# Side-chain replacements in a minibinder against an SRPBCC family protein

The starting design is a 66-residue minibinder with three helices, modelled against a largely helical surface of an SRPBCC family protein from Actinomycetota.

Target sequence: MNLSKFAVTIEINSNIEKVWQELTNWEAQSKWMLLTKVWSHRTTNHLGTKIFAFTGVAPQNFPITKRNAFPRLGILDEMEITEWLPPTFCKVVHTGKVIKGMGTFELVKISDQKIRFNWYEEIEAPTLVLALIRPGILLSVRFSLWRFARSVA

Starting binder: SDKEFNALSKEEQKSILGSAAAVQFAEYGEMLAFAYEEGDTELIEQLEAAKAKQEVATVEVFAAVN

A model of the two together, with the target as the first chain:
């Protein structure tokens, strides 16, 4: 098993309920994630919710679906929620062909207006793909999460 | 997995790696655009240095896929 672990922690000057609400508005992640369009198929109790994130070069108003997200246009990340503990913890599994593994996000209340956001991924991918993404992935993620933090502060 | 990736044609292997590389450099482009808009010269220098290291890694990966 060729697993790589990636972790980023940031602090956000906001309350945990607002951060959770904005973070779990899946489609709104398209506004702060670098070059990413997000869509979802929600369940009534959140478990089993499918989340799709396509990162790549596409017009912003082009409707990205599983059928039209080709590898040569970008990277499709397919996820399913397997743990849901609002307002603090969510776990997904990566179920796509290219990206497999799991991811979690965790909100820890520091004070009424300060929280810690722990982003964590365990990614299984081909060795050459991991070698290509490893030098820059944490920088890209940290930049995206910084944009999120500013948007909710 | 490597087994699944190695079973793909060379064309498909290069397509996957090409898409990943294109995404990475497009991301650097967006981050640099932000840094230039902010006038943040320190961030610009950090991003350009990281991008240069990414360019070296990209050349090495594509050499290895042959």
């Amino acid at each position: 098993m060729n697993l790589s672990k990636f972790a980023v922690t940031i602090e956000i000057n906001s309350n945990i309920e607002k951060v959770w609400q904005e973070l779990t508005n899946w489609e709104a992640q398209s506004k702060w994630m670098l070059l990413t369009k997000v869509w979802s198929h929600r369940t009534t109790n959140h478990l089993g919710t499918k989340i799709f994130a396509f990162t790549g070069v596409a017009p912003q108003n082009f409707p990205i679906t599983k059928r039209n997200a080709f590898p040569r246009l970008g990277i499709l990340d397919e996820m399913e929620i397997t743990e849901w503990l609002p307002p603090t913890f969510c776990k997904v599994v990566h179920t796509g062909k290219v990206i497999k593994g799991m991811g979690t996000f965790e909100l820890v209340k520091i004070s009424d207006q300060k929280i810690r956001f722990n982003w964590y991924e365990e990614i299984e991918a081909p060795t050459l793909v991991l070698a290509l993404i490893r030098p820059g992935i944490l920088l890209s993620v940290r930049f995206s999460l910084w944009r999120f933090a500013r948007s909710v502060a | 997995s490597d087994k699944e990736f190695n079973a793909l044609s060379k064309e498909e292997q290069k397509s996957i790696l090409g898409s990943a590389a294109a995404v990475q450099f497009a991301e650097y482009g967006e981050m640099l655009a932000f840094a230039y808009e902010e006038g943040d010269t320190e961030l610009i220098e950090q991003l350009e240095a990281a991008k240069a290291k990414q360019e070296v890694a990209t050349v090495e990966v594509f050499a290895a896929v042959n």

All structures and outcomes here are computed, so every statement about binding is a prediction from a modelled interface and not a measurement.

Binder helix 1 sits beside target Pro126 and Thr127. Helix 2 runs along the site, from target Leu128, Val129 and Leu132 to target Leu34, Phe143 and Trp146. Helix 3 returns alongside it, meeting target Pro135, Leu132 and Leu128.

Each trial makes one replacement in the binder and is compared with the parent sequence, meaning the best design so far. A replacement is carried forward only if it ranks better.

## Trial 1: Val23→Ala

Val23, in helix 2, rests against target Thr55. With alanine here, the design ranks about the same as the parent sequence. Ala23 still reaches Thr55, and binder Ala20 gains a contact with target Ile75, so valine's extra methyl groups seem dispensable.

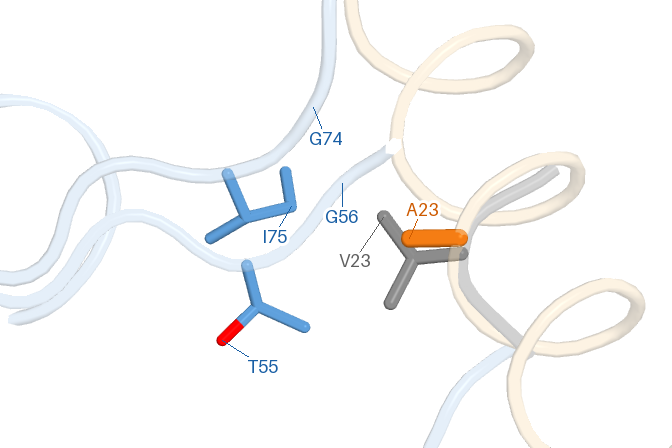
Val23→Ala, with the old side chain in gray, the new one in orange, and target Thr55, Gly56, Gly74 and Ile75 in blue. These views use one predicted model apiece and draw its polar contacts as dashes; the discussion ignores those that don't recur across predictions.

## Trial 2: Ala26→Met

Ala26, in helix 2, only grazes target Leu35 and Val57. Methionine is predicted to be harmless, with no gain. The longer side chain settles against Val57, while the salt bridge between binder Glu30 and target Arg147 disappears. The two changes may offset each other, or both may matter little.

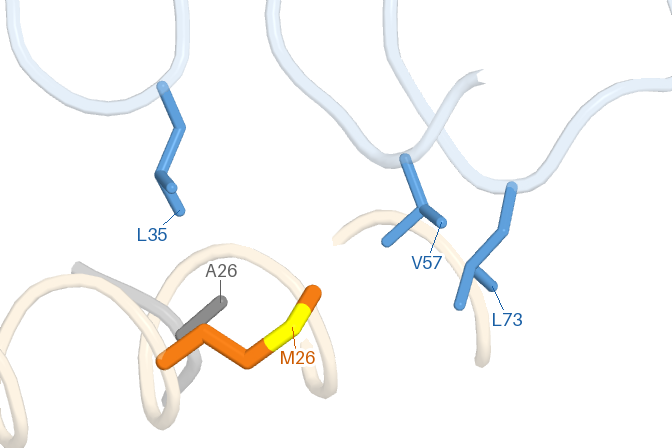
Ala26→Met beside target Leu35, Val57 and Leu73.

## Trial 3: Ile16→Lys

Ile16, in helix 2, makes marginal contact with target Val129. Lysine leaves the ranking essentially unchanged. It brushes target Pro71, while binder Leu17 loses its contact with target Leu132, and binder Gln54 with target Pro135. Position 16 is probably exposed enough to accept a charge.

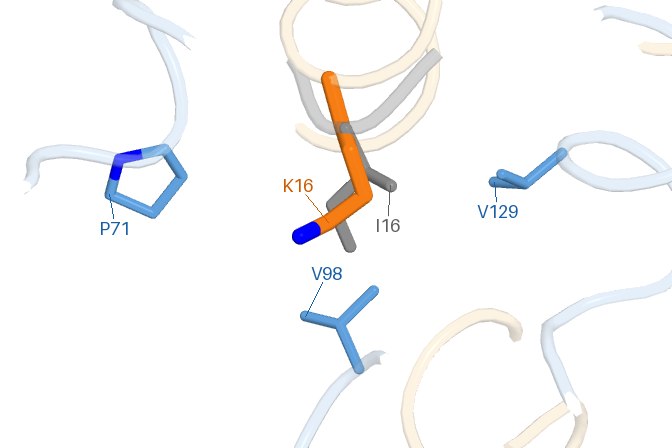
Ile16→Lys with target Pro71, Val98 and Val129.

## Trial 4: Gln24→Met

Gln24, midway along helix 2, hydrogen-bonds to the backbone of target Leu132 and lies against both that residue and target Ile133. The methionine variant ranks better and becomes the parent sequence.

Met24 gives up the hydrogen bond, keeps the Ile133 contact and reaches target Gly136. Glycine has no side chain, so it leaves room on a helix surface for a partner to approach. A flexible, nonpolar methionine probably suits this space better than an amide, whose hydrogen bond may not repay the cost of shedding water.

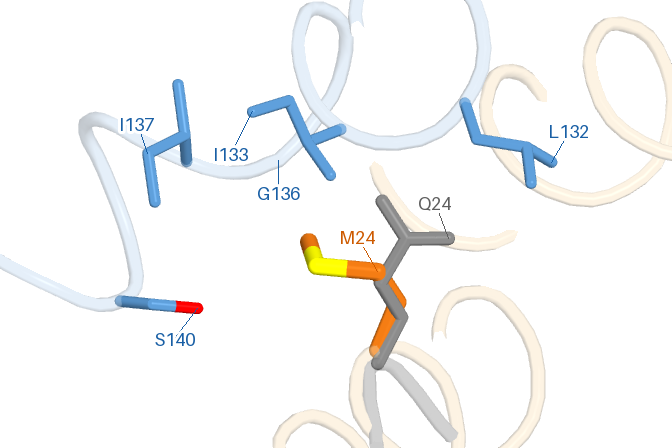
Gln24→Met among target Leu132, Ile133, Gly136, Ile137 and Ser140.

## Trial 5: Ser19→Ala

In the parent sequence, Ser19 of helix 2 hydrogen-bonds to the backbone of target Arg72 and touches target Gly74. Removing its hydroxyl is predicted to be neutral. Ala19 lies against both residues without the bond, which suggests that a close fit serves about as well along this part of the target.

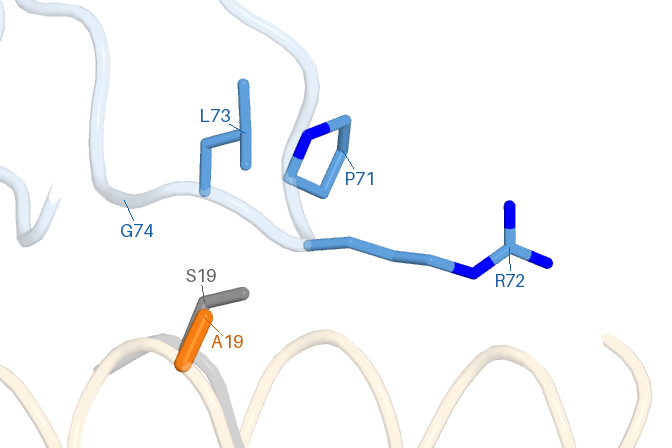
Ser19→Ala alongside target Pro71, Arg72, Leu73 and Gly74.

## Trial 6: Lys53→Ile

Lys53, in helix 3, is just within reach of target Pro135. The isoleucine variant ranks level with the parent sequence. Its contact with the proline is equally faint, so the branched, nonpolar side chain apparently finds little new surface to cover.

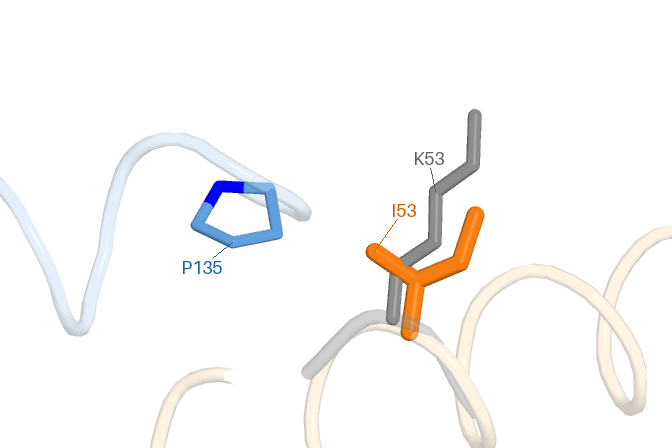
Lys53→Ile near target Pro135.

## Trial 7: Glu4→Gln

Glu4, in helix 1, sits loosely beside target Lys97 and Lys100. Taking away its negative charge makes no appreciable difference to the ranking. Gln4 remains at the fringe of both lysines. Water screens exposed charges, which may explain why the acid offers no clear advantage.

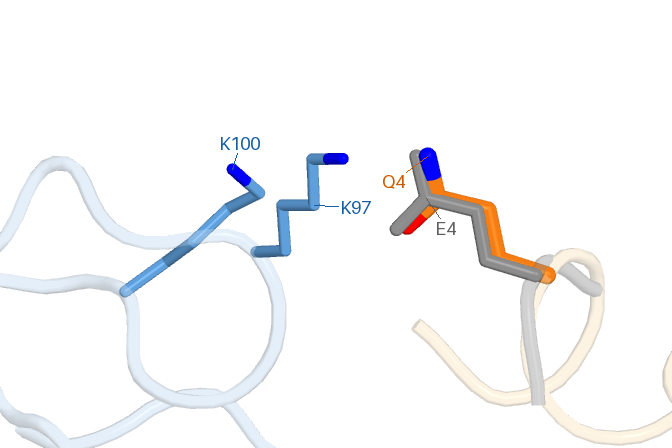
Glu4→Gln with target Lys97 and Lys100.

## Trial 8: Glu12→Tyr

Glu12, early in helix 2, has no consistent contact with the target. Tyrosine is predicted to be neither helpful nor harmful. It does reach target Pro71, and aromatic rings often pair well with proline, but this contact may be too exposed to count for much.

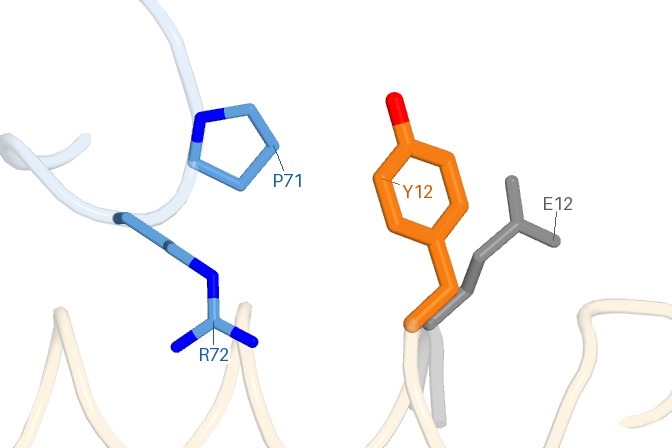
Glu12→Tyr beside target Pro71 and Arg72.

## Trial 9: Ala20→Thr

Ala20, one turn from Met24 in helix 2, scarcely reaches target Ile75 and Leu132. Threonine is predicted to be helpful, and it joins Met24 in the parent sequence.

Thr20 makes firmer contact with both target residues, and binder Val23 now meets Ile75 as well. The likely reason is that alanine leaves a small gap between these hydrophobic side chains, which the slightly larger, branched threonine fills. No hydrogen bond to the target appears, so shape seems a better explanation than polarity.

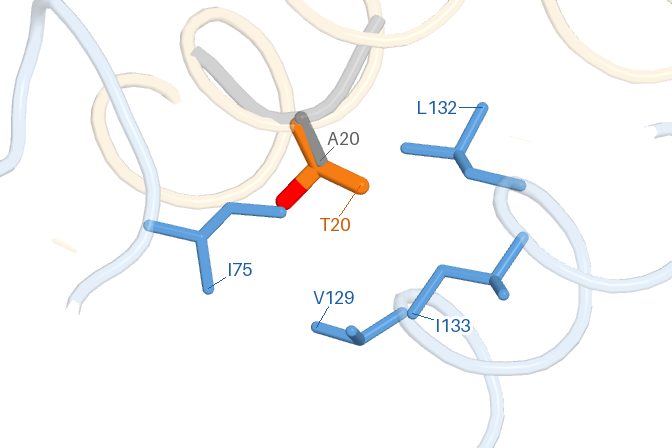
Ala20→Thr among target Ile75, Val129, Leu132 and Ile133.

## Trial 10: Glu27→Leu

Glu27, in helix 2, leans on target Leu34 and hydrogen-bonds to target Ser140. Leucine ranks about the same. It touches target Leu34 and Leu35 but cannot form the bond. Binder Glu30 also loses its contacts with target Leu34 and Arg147, and binder Ser19 its contact with target Gly74. The added nonpolar contact may roughly balance these losses.

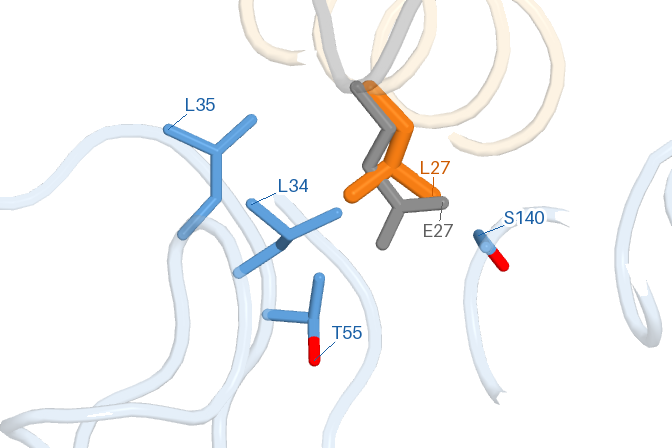
Glu27→Leu with target Leu34, Leu35, Thr55 and Ser140.

## Trial 11: Leu17→Ser

Leu17, in helix 2, covers a hydrophobic patch formed by target Leu128, Val129 and Leu132. The small, polar serine is predicted to be harmless, though no improvement.

Ser17 retains only a glancing contact with Leu132. Binder Ala21 and Thr58 also lose that residue, and binder Leu47 loses target Leu139, while binder Ala64 gains target Leu128. These contacts do not explain why the ranking holds.

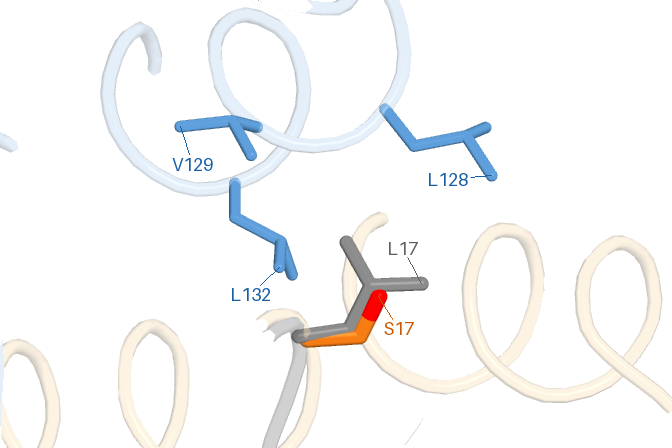
Leu17→Ser facing target Leu128, Val129 and Leu132.

## Trial 12: Gln54→Thr

Gln54, in helix 3, hydrogen-bonds to the backbone of target Leu132 and rests against target Pro135. With threonine the design ranks better, so Thr54 is carried forward with Thr20 and Met24.

Thr54 itself only skims Leu132 and Pro135, and the new contacts lie elsewhere. Binder Tyr28 now touches target Gly136 and hydrogen-bonds to its backbone, and binder Ile16 meets target Val98. In exchange, binder Val23, Thr58 and Val61 lose contact with target Ile75, Leu132 and Ala131, respectively. The shorter side chain may let the binder settle differently against the target helix, making the benefit indirect.

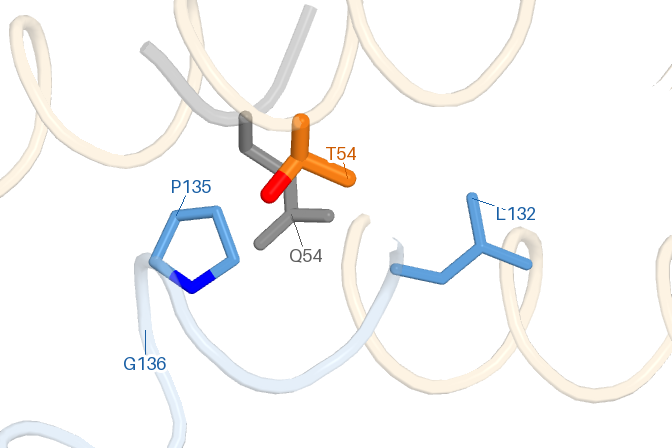
Gln54→Thr beside target Leu132, Pro135 and Gly136.

## Trial 13: Ala26→Gly

Ala26 still lies at the margin of target Leu35 and Val57. Glycine ranks on a par with the parent sequence. It keeps a faint contact with Leu35, while binder Ala21 loses target Leu132. Since methionine is also neutral here, side-chain size at this position appears to matter little.

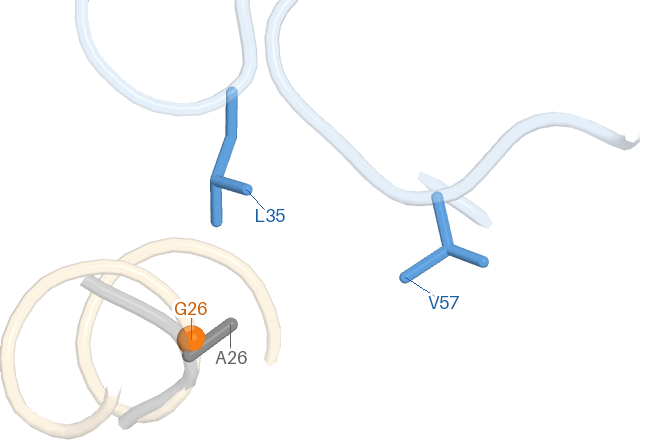
Ala26→Gly near target Leu35 and Val57.

## Trial 14: Glu30→Asn

Glu30, in helix 2, touches target Leu34 and forms a salt bridge with target Arg147. The shorter, uncharged asparagine leaves the ranking much as it is. Asn30 keeps the Leu34 contact without the bridge, and binder Thr54 gains a hydrogen bond to the backbone of target Leu132. The bridge may contribute little, or the new bond may compensate.

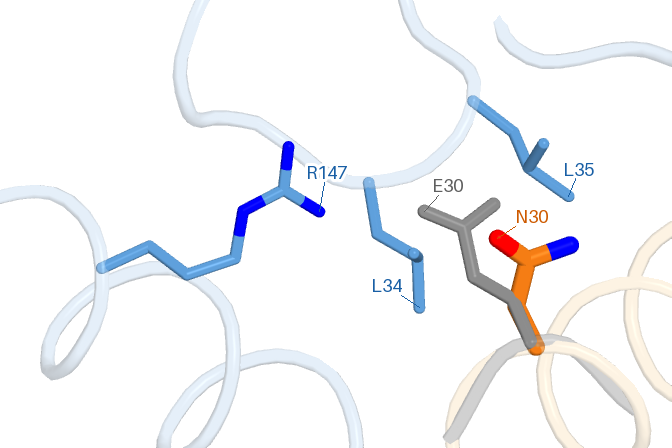
Glu30→Asn with target Leu34, Leu35 and Arg147.

## Trial 15: Leu47→Trp

Leu47, in helix 3, sits against target Leu139. Tryptophan is predicted to be neutral. Its large ring spans target Leu139 and Phe143, but binder Ala21 and Ala64 lose target Leu132 and Leu128, respectively. Extra bulk at one end of the interface may loosen the fit at the other.

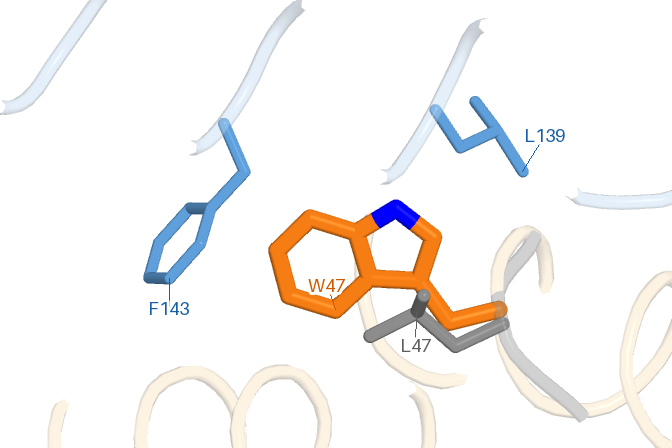
Leu47→Trp beside target Leu139 and Phe143.

## Trial 16: Glu27→Gln

Glu27 retains its contact with target Leu34 and its hydrogen bond to target Ser140. Exchanging the acid for an amide has no clear effect on rank. Gln27 preserves both interactions. Together with the leucine trial, this suggests that the position does not need a negative charge.

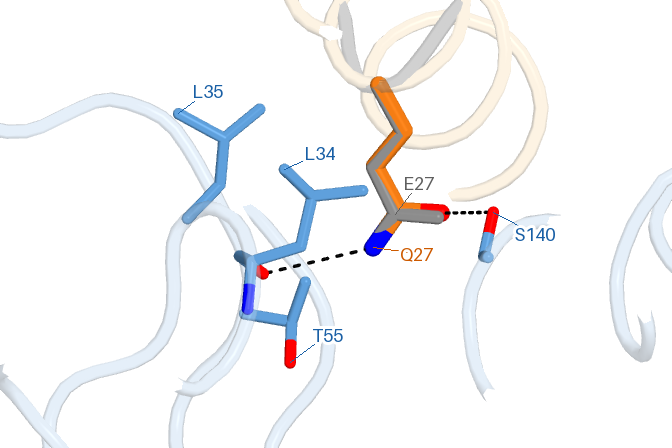
Glu27→Gln among target Leu34, Leu35, Thr55 and Ser140.

## Trial 17: Ala21→Ile

Ala21, in helix 2, touches target Leu132. The isoleucine variant ranks alongside the parent sequence. Ile21 meets the same leucine and finds no further partner, while binder Ala64 loses target Leu128. Alanine probably already supplies what this spot can use.

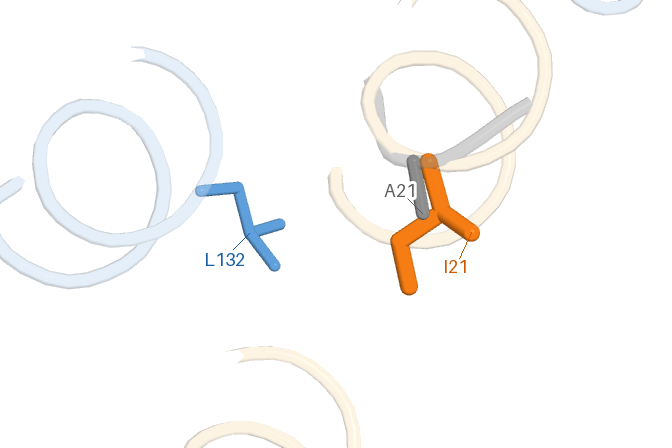
Ala21→Ile next to target Leu132.

## Trial 18: Gln46→Phe

Gln46, in helix 3, lies against target Leu139. Phenylalanine is predicted to be harmless but brings no benefit. The ring makes less contact with Leu139 than glutamine does, and binder Val23 loses target Gly74. A more hydrophobic side chain presumably adds little unless it can lie against its neighbour.

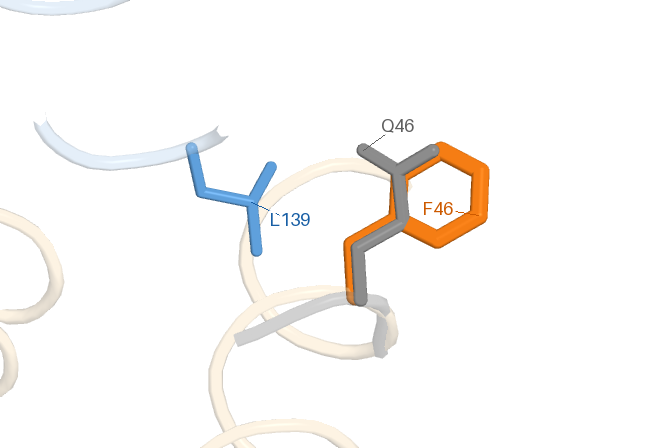
Gln46→Phe near target Leu139.

## Trial 19: Phe34→His

Phe34, late in helix 2, meets the aromatic rings of target Phe143 and Trp146. With histidine, the ranking holds steady. His34 keeps both contacts, although binder Val23 loses target Gly74. A smaller, more polar ring seems able to fill the same role.

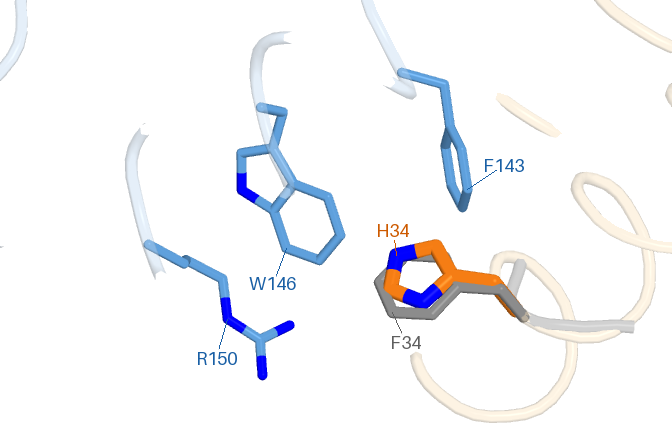
Phe34→His facing target Phe143, Trp146 and Arg150.

## The final design

The best design combines Gln24→Met, Ala20→Thr and Gln54→Thr. It ranks far better than the starting design, and its interface is predicted with confidence.

Final binder: SDKEFNALSKEEQKSILGSTAAVMFAEYGEMLAFAYEEGDTELIEQLEAAKAKTEVATVEVFAAVN

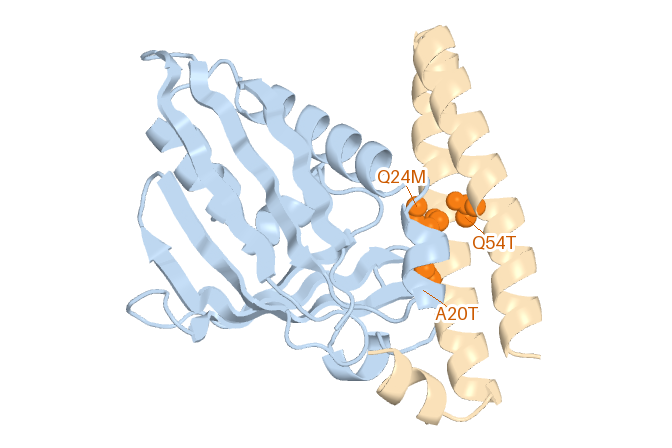
The whole final complex, with the target in pale blue, the binder in pale orange, and binder Thr20, Met24 and Thr54 side chains as orange spheres.

## What this target wants from a binder

The predictions favor a close, mostly nonpolar fit along the target's helical surface from Leu128 to Trp146. Binder helix 2 carries most of it: Leu17, Thr20 and Ala21 gather around target Leu132, Met24 and Tyr28 cover target Gly136, and Met31 and Phe34 meet target Phe143. Helix 3 adds Leu47 against target Leu139, and Val61 and Ala64 against target Leu128. Binder Asp2 hydrogen-bonds to target Thr127, though its importance, like that of Tyr28 and Met31, is untested.

The clearest preferences lie around target Leu132 to Gly136. Here the predictions favor a flexible, nonpolar side chain at binder position 24, a small branched one at 20 and a short one at 54. They argue against keeping glutamine at 24 or 54 merely for its hydrogen bond to the target backbone.

Elsewhere the predictions are tolerant. Either ring tried serves at binder position 34, the charges at 4, 27 and 30 can each be removed, and even Leu17 can give way to serine, though these changes are untested in combination. Larger or more hydrophobic side chains at 12, 21, 26, 46, 47 and 53 bring no predicted gain, so the rankings give no reason to add bulk just to make another contact.